Client: The target is a DUF4180 domain-containing protein from Rhizobiaceae: MTNTMEIAGTNVLVLAVDGPPIATEADGNDVISEAFSTEAQLIAIPVERLGPDFLRLETRLAGTVFQKFVNYHLRCAIVGDIAPLLENSKALTDFVRETNKGRSIWFLASLDDLRAKLTRMSA
The starting nanobody, numbered sequentially, is: QVKLQQSGGGLVQPGGSLRLSCAASESLTRQTLIGWYRQAPGNQRELVATIRSARFTTYADSVKGRFTISRDNAKNTVYLQMNNLEPGDTAVYYCNLRIFKRGVDPLEYWGQGTQVTVSS

Predicted starting complex, target first:
Amino acid sequence: MTNTMEIAGTNVLVLAVDGPPIATEADGNDVISEAFSTEAQLIAIPVERLGPDFLRLETRLAGTVFQKFVNYHLRCAIVGDIAPLLENSKALTDFVRETNKGRSIWFLASLDDLRAKLTRMSA
Amino acid sequence: QVKLQQSGGGLVQPGGSLRLSCAASESLTRQTLIGWYRQAPGNQRELVATIRSARFTTYADSVKGRFTISRDNAKNTVYLQMNNLEPGDTAVYYCNLRIFKRGVDPLEYWGQGTQVTVSS
Repeated sequence: MTNTMEIAGTNVLVLAVDGPPIATEADGNDVISEAFSTEAQLIAIPVERLGPDFLRLETRLAGTVFQKFVNYHLRCAIVGDIAPLLENSKALTDFVRETNKGRSIWFLASLDDLRAKLTRMSA
Repeated sequence: QVKLQQSGGGLVQPGGSLRLSCAASESLTRQTLIGWYRQAPGNQRELVATIRSARFTTYADSVKGRFTISRDNAKNTVYLQMNNLEPGDTAVYYCNLRIFKRGVDPLEYWGQGTQVTVSS
């Protein structure tokens, strides 16, 4: 269902594209538990695994889950094409831009982009 | 419920060393995040160090290179080795334990606190 792999010196839990949606705070807790059991430092979540309300900012779901990751010293990459979601939401576009400026949570197009980012941070 | 018993601490001169201990009443597993926090008078409690395993530790910038967190799973105990202590390290130190299980919010436990005083 999911794999761990080492990317640029970081142990990454890569969630499978196929699987239950991350739709609630409890689903976020399940991901955190798996990250601990696999000794992952970073969680790579394909956009296909996000429930339909995850990036609706009025739900506060993304913010809550991301803050938990940060609080428990886990990093997270949302991996995939979110351009369609951004076209109709200035708030989400601003959220993604500001989030990507940090060192913990990123929206990236691919695992290759994740490798590049982690390599730059370790240099 | 998990109980955390702290020991160690005390008065030390600048440049000195202390080792703090935190013994848990239950087994420490991979599902366990353990940390040390400190609180000086008039300040908010701040993170000092965390450990998941020997490979996965974090440190506050102010203590990097001077403090080392470690765990001994056979003794269910976590340690904070504090070297080259400075007056700014004076605080009450608390150990914290979080347990992550599927389907529930993490459980959190705190130790009773241990005073560390760095002064001549």

Consultant: The structures and binding outcomes here are all computer predictions, not measurements.

Client: Tag the Thr58Arg candidate as better, worse or a tie.

Consultant: Worse, by prediction. In the binder's CDR2, either side chain lies against target His73, so the long, charged arginine finds no new partner. Binder Gln31 also loses its packing against target Ser37.

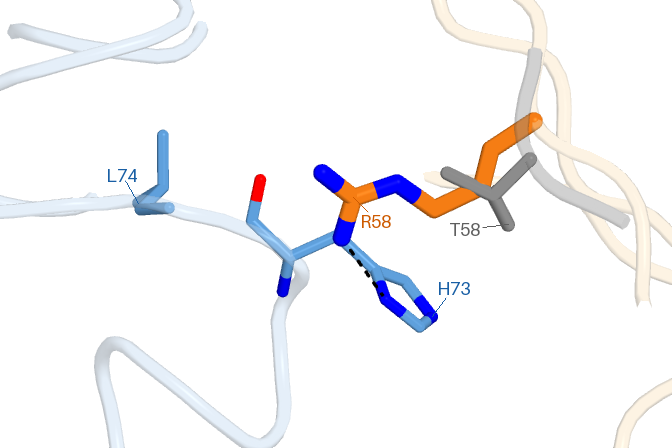
Thr58Arg beside target His73 and Leu74, with the old side chain gray, the new one orange and target residues blue. These views use one predicted model apiece and draw its polar contacts as dashes; the text goes by what most predictions agree on, which may be fewer bonds.

Client: I was wondering whether Gln31Gly, Ser53Phe and Arg102Pro together make a weaker binder.

Consultant: Not weaker, just about equivalent in the model, so the starting design remains the incumbent. Gly31 in CDR1 trades hydrogen bonds to target Ser33 and Ser37 for a backbone bond to target Phe36. Pro102 in CDR3 gives up the salt bridge to target Asp30. Meanwhile, Phe53 settles against target Glu39, which gains bonds to binder Arg52 and Ala54. Gains and losses may cancel.

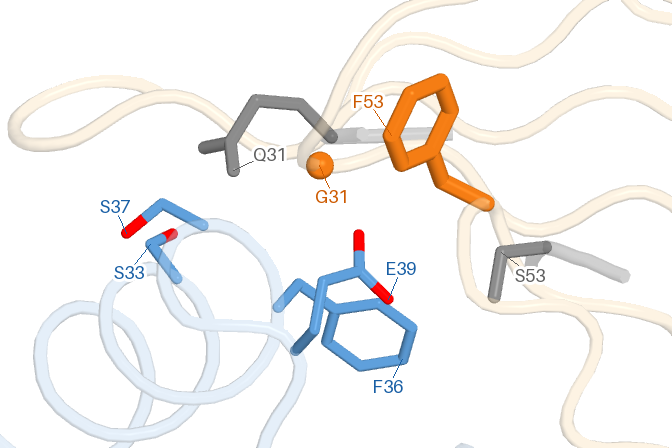
Gln31Gly and Ser53Phe with target Ser33, Phe36, Ser37 and Glu39.

Client: What happens to binding if we go with Thr50Lys and Phe56Tyr?

Consultant: Predicted binding gets much weaker, with no reliable placement of the nanobody. In the incumbent's CDR2, Thr50 touches target His73, and Phe56 rests on target Glu39 and Gln41. A long lysine or an added hydroxyl might not fit, but I can't separate their effects.

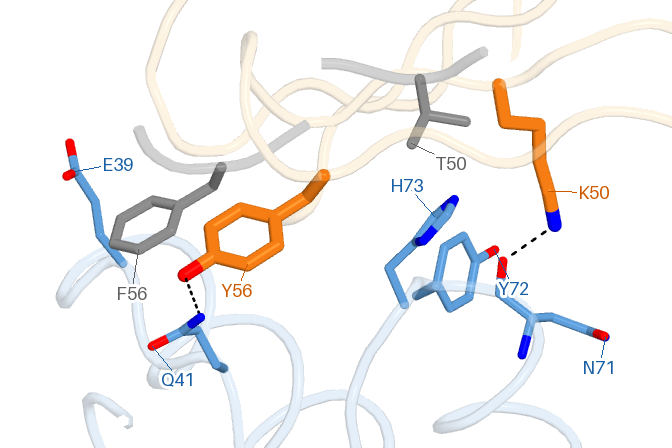
Phe56Tyr and Thr50Lys near target Glu39, Gln41, Tyr72 and His73.

Client: How would you tag Phe100Gln?

Consultant: Far worse, as modelled. The binder's Phe100, in CDR3, sits against a hydrophobic patch formed by the target's helical residues Ile32, Phe36 and Tyr72. Polar glutamine is presumably a poor cover for that surface, and no convincing complex emerges.

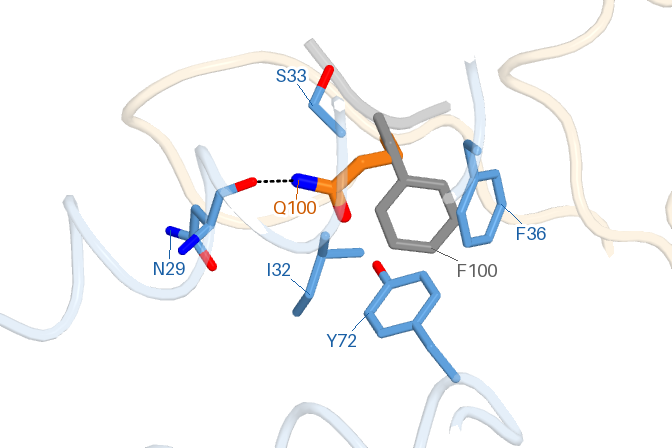
Phe100Gln with target Ile32, Phe36 and Tyr72.

Client: Could you tell me whether Leu33Val, Lys101Ser and Arg102Ser weaken the binder?

Consultant: Yes, the prediction is much weaker, and the binding position becomes uncertain. In the incumbent, CDR1's Leu33 reaches target Phe36 and Tyr72, Lys101 grazes target Ser33, and Arg102 pairs with target Asp30. All three side chains shrink and two positive charges vanish, so several causes are possible.

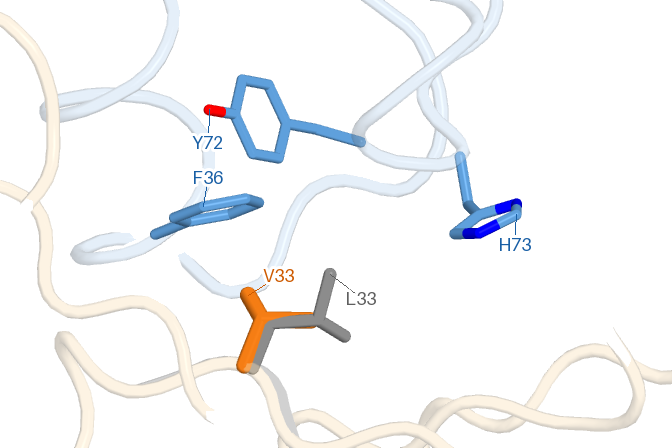
Leu33Val beside target Phe36, Tyr72 and His73.

Client: What if we go with Phe56Tyr and Asp105Thr?

Consultant: Expected binding drops sharply, without a dependable structure. The binder's Asp105, in CDR3, forms a hydrogen bond with target Asn29 and a salt bridge with target Lys68, though it also lies near the like-charged target Glu25. Neutral threonine cannot keep that bridge. Tyr56 appears in two poor candidates, but never alone, so its share is unknown.

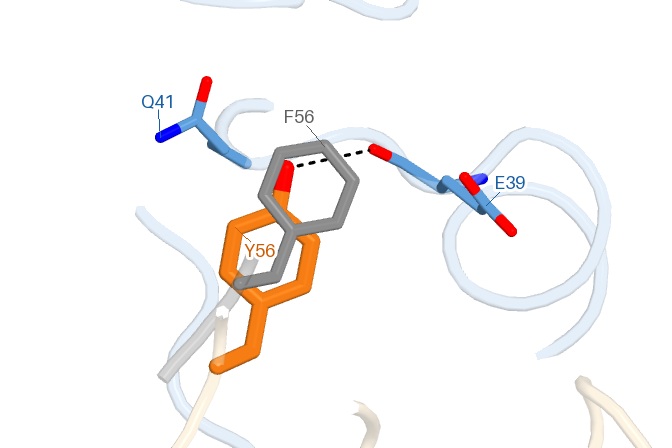
Phe56Tyr with target Glu39 and Gln41.

Client: Better, worse or a tie for Lys101Arg?

Consultant: Better in the prediction, and it becomes the incumbent. Lysine only brushes target Ser33, while arginine brushes target Asn29 too. Elsewhere, binder Arg30 gains a salt bridge to target Glu39. The direct contacts are so light that the benefit may be indirect, perhaps through how CDR3 sits.

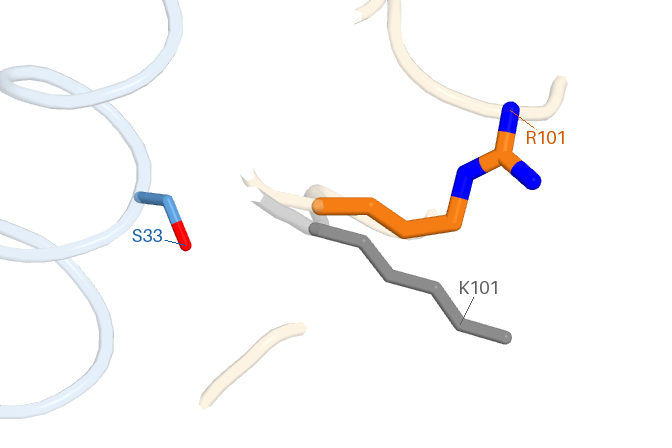
Lys101Arg near target Ser33.

Client: Might Phe100Tyr make this a weaker binder?

Consultant: Yes, far weaker as computed, with no trustworthy docking arrangement. Tyrosine keeps the ring that meets target Ile32, Phe36 and Tyr72, but adds a hydroxyl. I infer that the patch lacks either room or a hydrogen-bond partner for it.

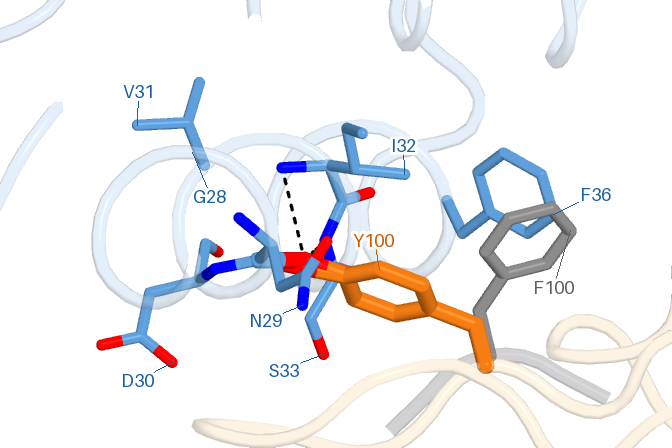
Phe100Tyr with target Asn29, Ile32, Ser33 and Phe36.

Client: What happens with Leu33Ile, Phe100Leu and Asp105Glu?

Consultant: Modelled binding falls steeply, and the complex cannot be placed with confidence. Each mutation keeps the general chemistry but changes shape or reach: binder positions 33 and 100 against target Phe36 and Tyr72, and position 105 opposite target Lys68. Geometry seems to matter, though no single mutation can be blamed.

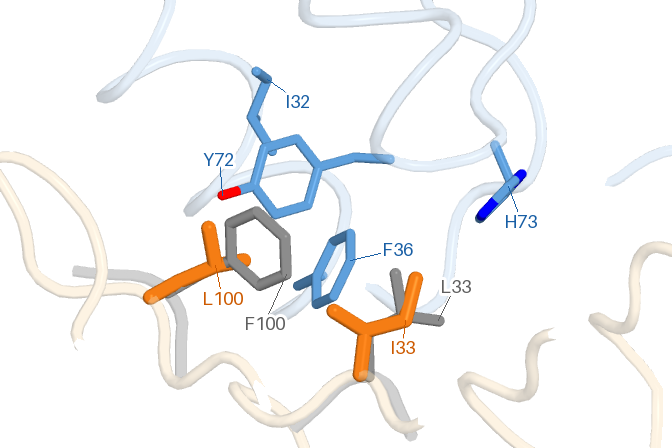
Phe100Leu and Leu33Ile with target Ile32, Phe36, Tyr72 and His73.

Client: Which tag does Arg101Ala get?

Consultant: Far worse, the model says. Alanine still grazes target Ser33 but no longer target Asn29, and the bridge between binder Arg30 and target Glu39 disappears. Those changes hardly explain so large a drop. With arginine ahead of lysine and alanine far behind, length or positive charge may help here.

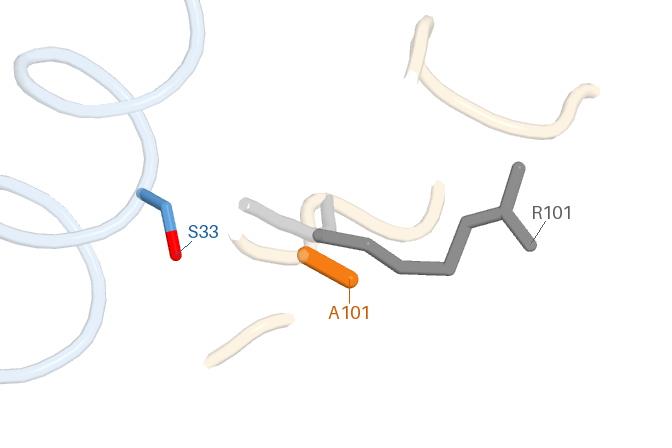
Arg101Ala near target Ser33.

Client: I wonder whether Asp105His weakens binding.

Consultant: Yes, greatly, according to the prediction, which finds no secure binding position. Histidine is bulkier and lacks the negative charge that pairs with target Lys68, and it may also disrupt the hydrogen bond to target Asn29. This lone mutation suggests that the aspartate matters in itself.

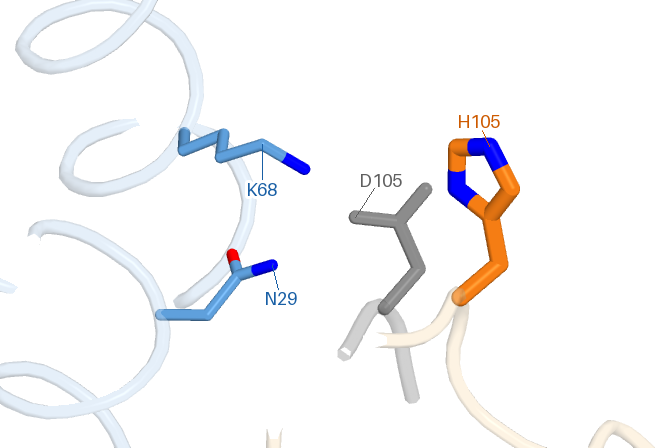
Asp105His with target Asn29 and Lys68.

Client: What do Gln31Asn and Thr58Asn do to binding?

Consultant: It is predicted to improve, and both join Arg101 in the new incumbent. The shorter amide at binder position 31 stays against target Ser37 and hydrogen-bonds to its backbone instead of to target Ser33, while binder Arg30 loses its own bond to that backbone. Asn58 still touches target His73, which gains a hydrogen bond from binder Thr50. Either mutation could be responsible.

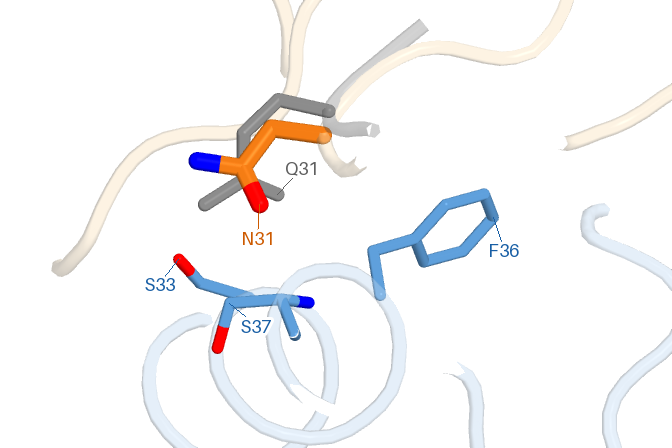
Gln31Asn with target Ser33, Phe36 and Ser37.

Client: Tag the candidate with Arg52Ile and Phe56Ile.

Consultant: Far worse, in computed terms. The binder's Arg52, in CDR2, lies on target Phe36 and hydrogen-bonds to the backbone of target Ala35 and Ala40. Isoleucine keeps the packing but cannot make those bonds. Ile56 still meets target Glu39 and Gln41, while target His73 loses contacts with binder Leu33 and Thr50. The missing arginine bonds are a plausible cause, though not an isolated one.

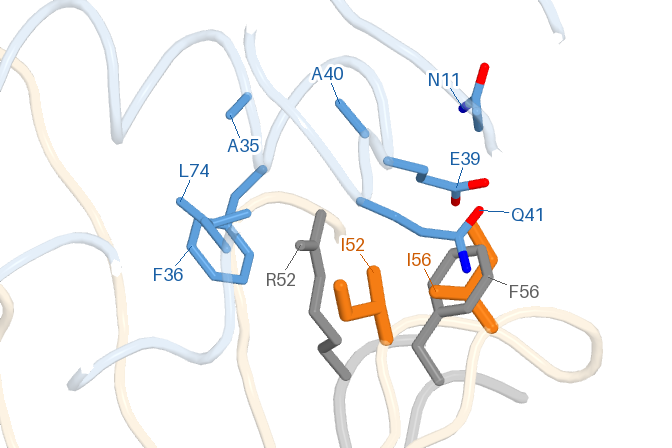
Arg52Ile and Phe56Ile with target Ala35, Phe36, Glu39, Ala40 and Gln41.

Client: Would you say Phe100Ile gives a weaker binder?

Consultant: Yes, weaker by prediction, though less drastically than glutamine or tyrosine there. Isoleucine still contacts target Ile32, Phe36 and Tyr72, and adds target Ser33, but binder Arg30 loses its bridge to target Glu39. A nonpolar side chain appears to hold the arrangement, with phenylalanine's flat ring probably fitting best.

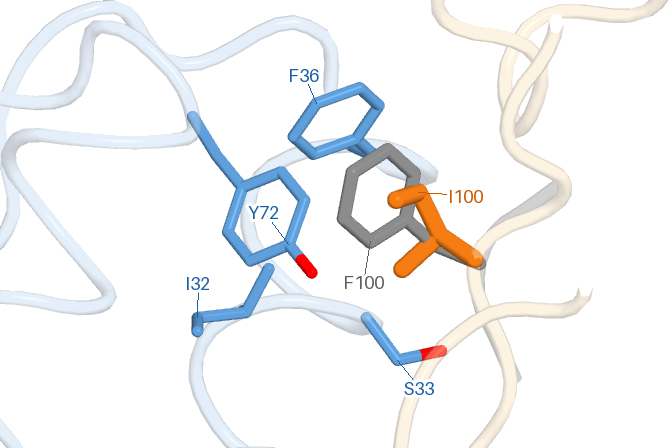
Phe100Ile with target Ile32, Ser33, Phe36 and Tyr72.

Client: What happens if we go with Arg98Ile?

Consultant: Binding is expected to weaken. Both side chains at this CDR3 position touch target Tyr72, but arginine can offer a flat, positive group to an aromatic ring, which may suit it better. The binder also loses Arg30's bridge to target Glu39 and Gly103's backbone bond to target Asn29, although its Asp105 regains a bond to that asparagine.

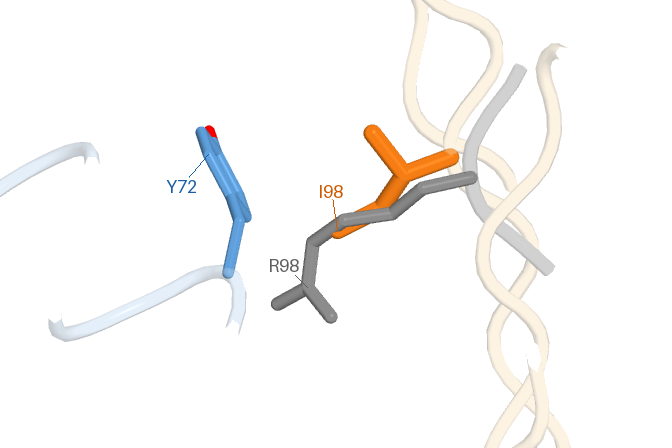
Arg98Ile beside target Tyr72.

Client: How do you tag Ala54Asn, Asn58Thr and Val104Gln together?

Consultant: Better, as predicted, and all three enter the incumbent. Binder Ala54 has no consistent contact, whereas Asn54 lies against target Glu39 and hydrogen-bonds to its backbone. Val104 only skims target Asn29, whereas Gln104 bonds to it through the binder's backbone. Thr58 restores the starting residue against target His73. Binder Thr50 loses its hydrogen bond to that histidine, and binder Phe56 leaves target Glu39. The new bonds may outweigh these losses, but the credit cannot be divided.

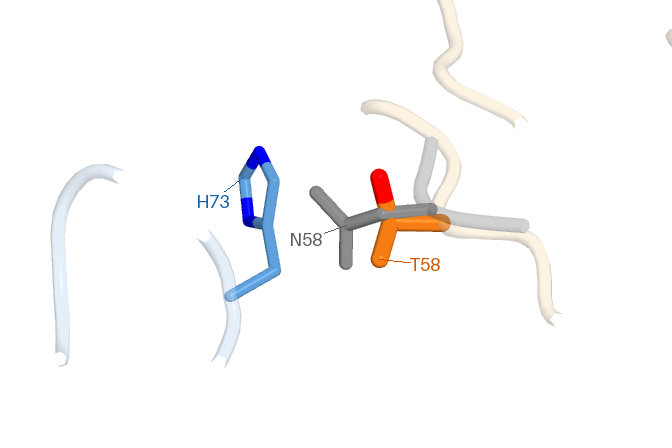
Asn58Thr beside target His73.

Client: Which design comes out best overall?

Consultant: This incumbent, carrying Gln31Asn, Ala54Asn, Lys101Arg and Val104Gln, is predicted to bind far better than the start, with a confidently modelled interface: QVKLQQSGGGLVQPGGSLRLSCAASESLTRNTLIGWYRQAPGNQRELVATIRSNRFTTYADSVKGRFTISRDNAKNTVYLQMNNLEPGDTAVYYCNLRIFRRGQDPLEYWGQGTQVTVSS

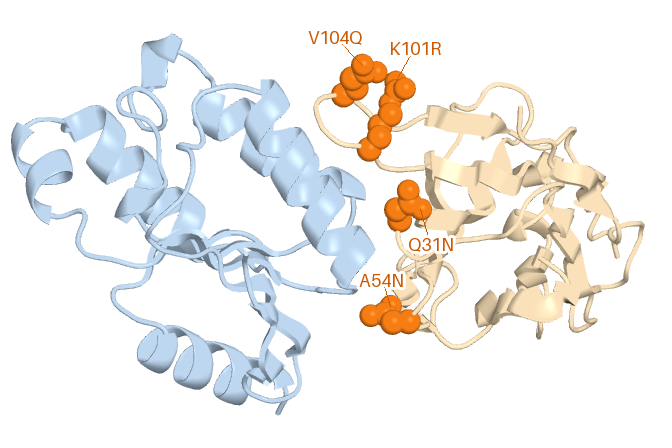
The whole final complex, with the target pale blue, the binder pale orange and side chains that differ from the start as orange spheres.

Client: So what does this target want from a binder?

Consultant: The predictions favor a closely fitted hydrophobic center with polar contacts around it. Binder Phe100 covers target Ile32, Phe36 and Tyr72, supported by Leu33, with Arg98 and Pro106 also against that tyrosine.

Around this center, they favor binder Asp105 opposite target Lys68, and arginine at binder position 101 despite its faint contacts. The best design also keeps Arg52 bonded to the backbone of target Ala35 and Ala40, Phe56 against target Gln41, and small threonines at 50 and 58 against target His73. Its Arg30, Ser53 and Asn54 engage target Glu39, while its residues 102 to 104 meet target Asn29 and Asp30. Asn31, Asn54 and Gln104 are supported only as parts of combinations.

The predictions argue against replacing the binder's Phe100, especially with a polar group, and against histidine at 105, alanine at 101, isoleucine at 98 or arginine at 58. Combinations that alter Leu33, Arg52 or Phe56 also fare poorly, so even conservative mutations there call for caution.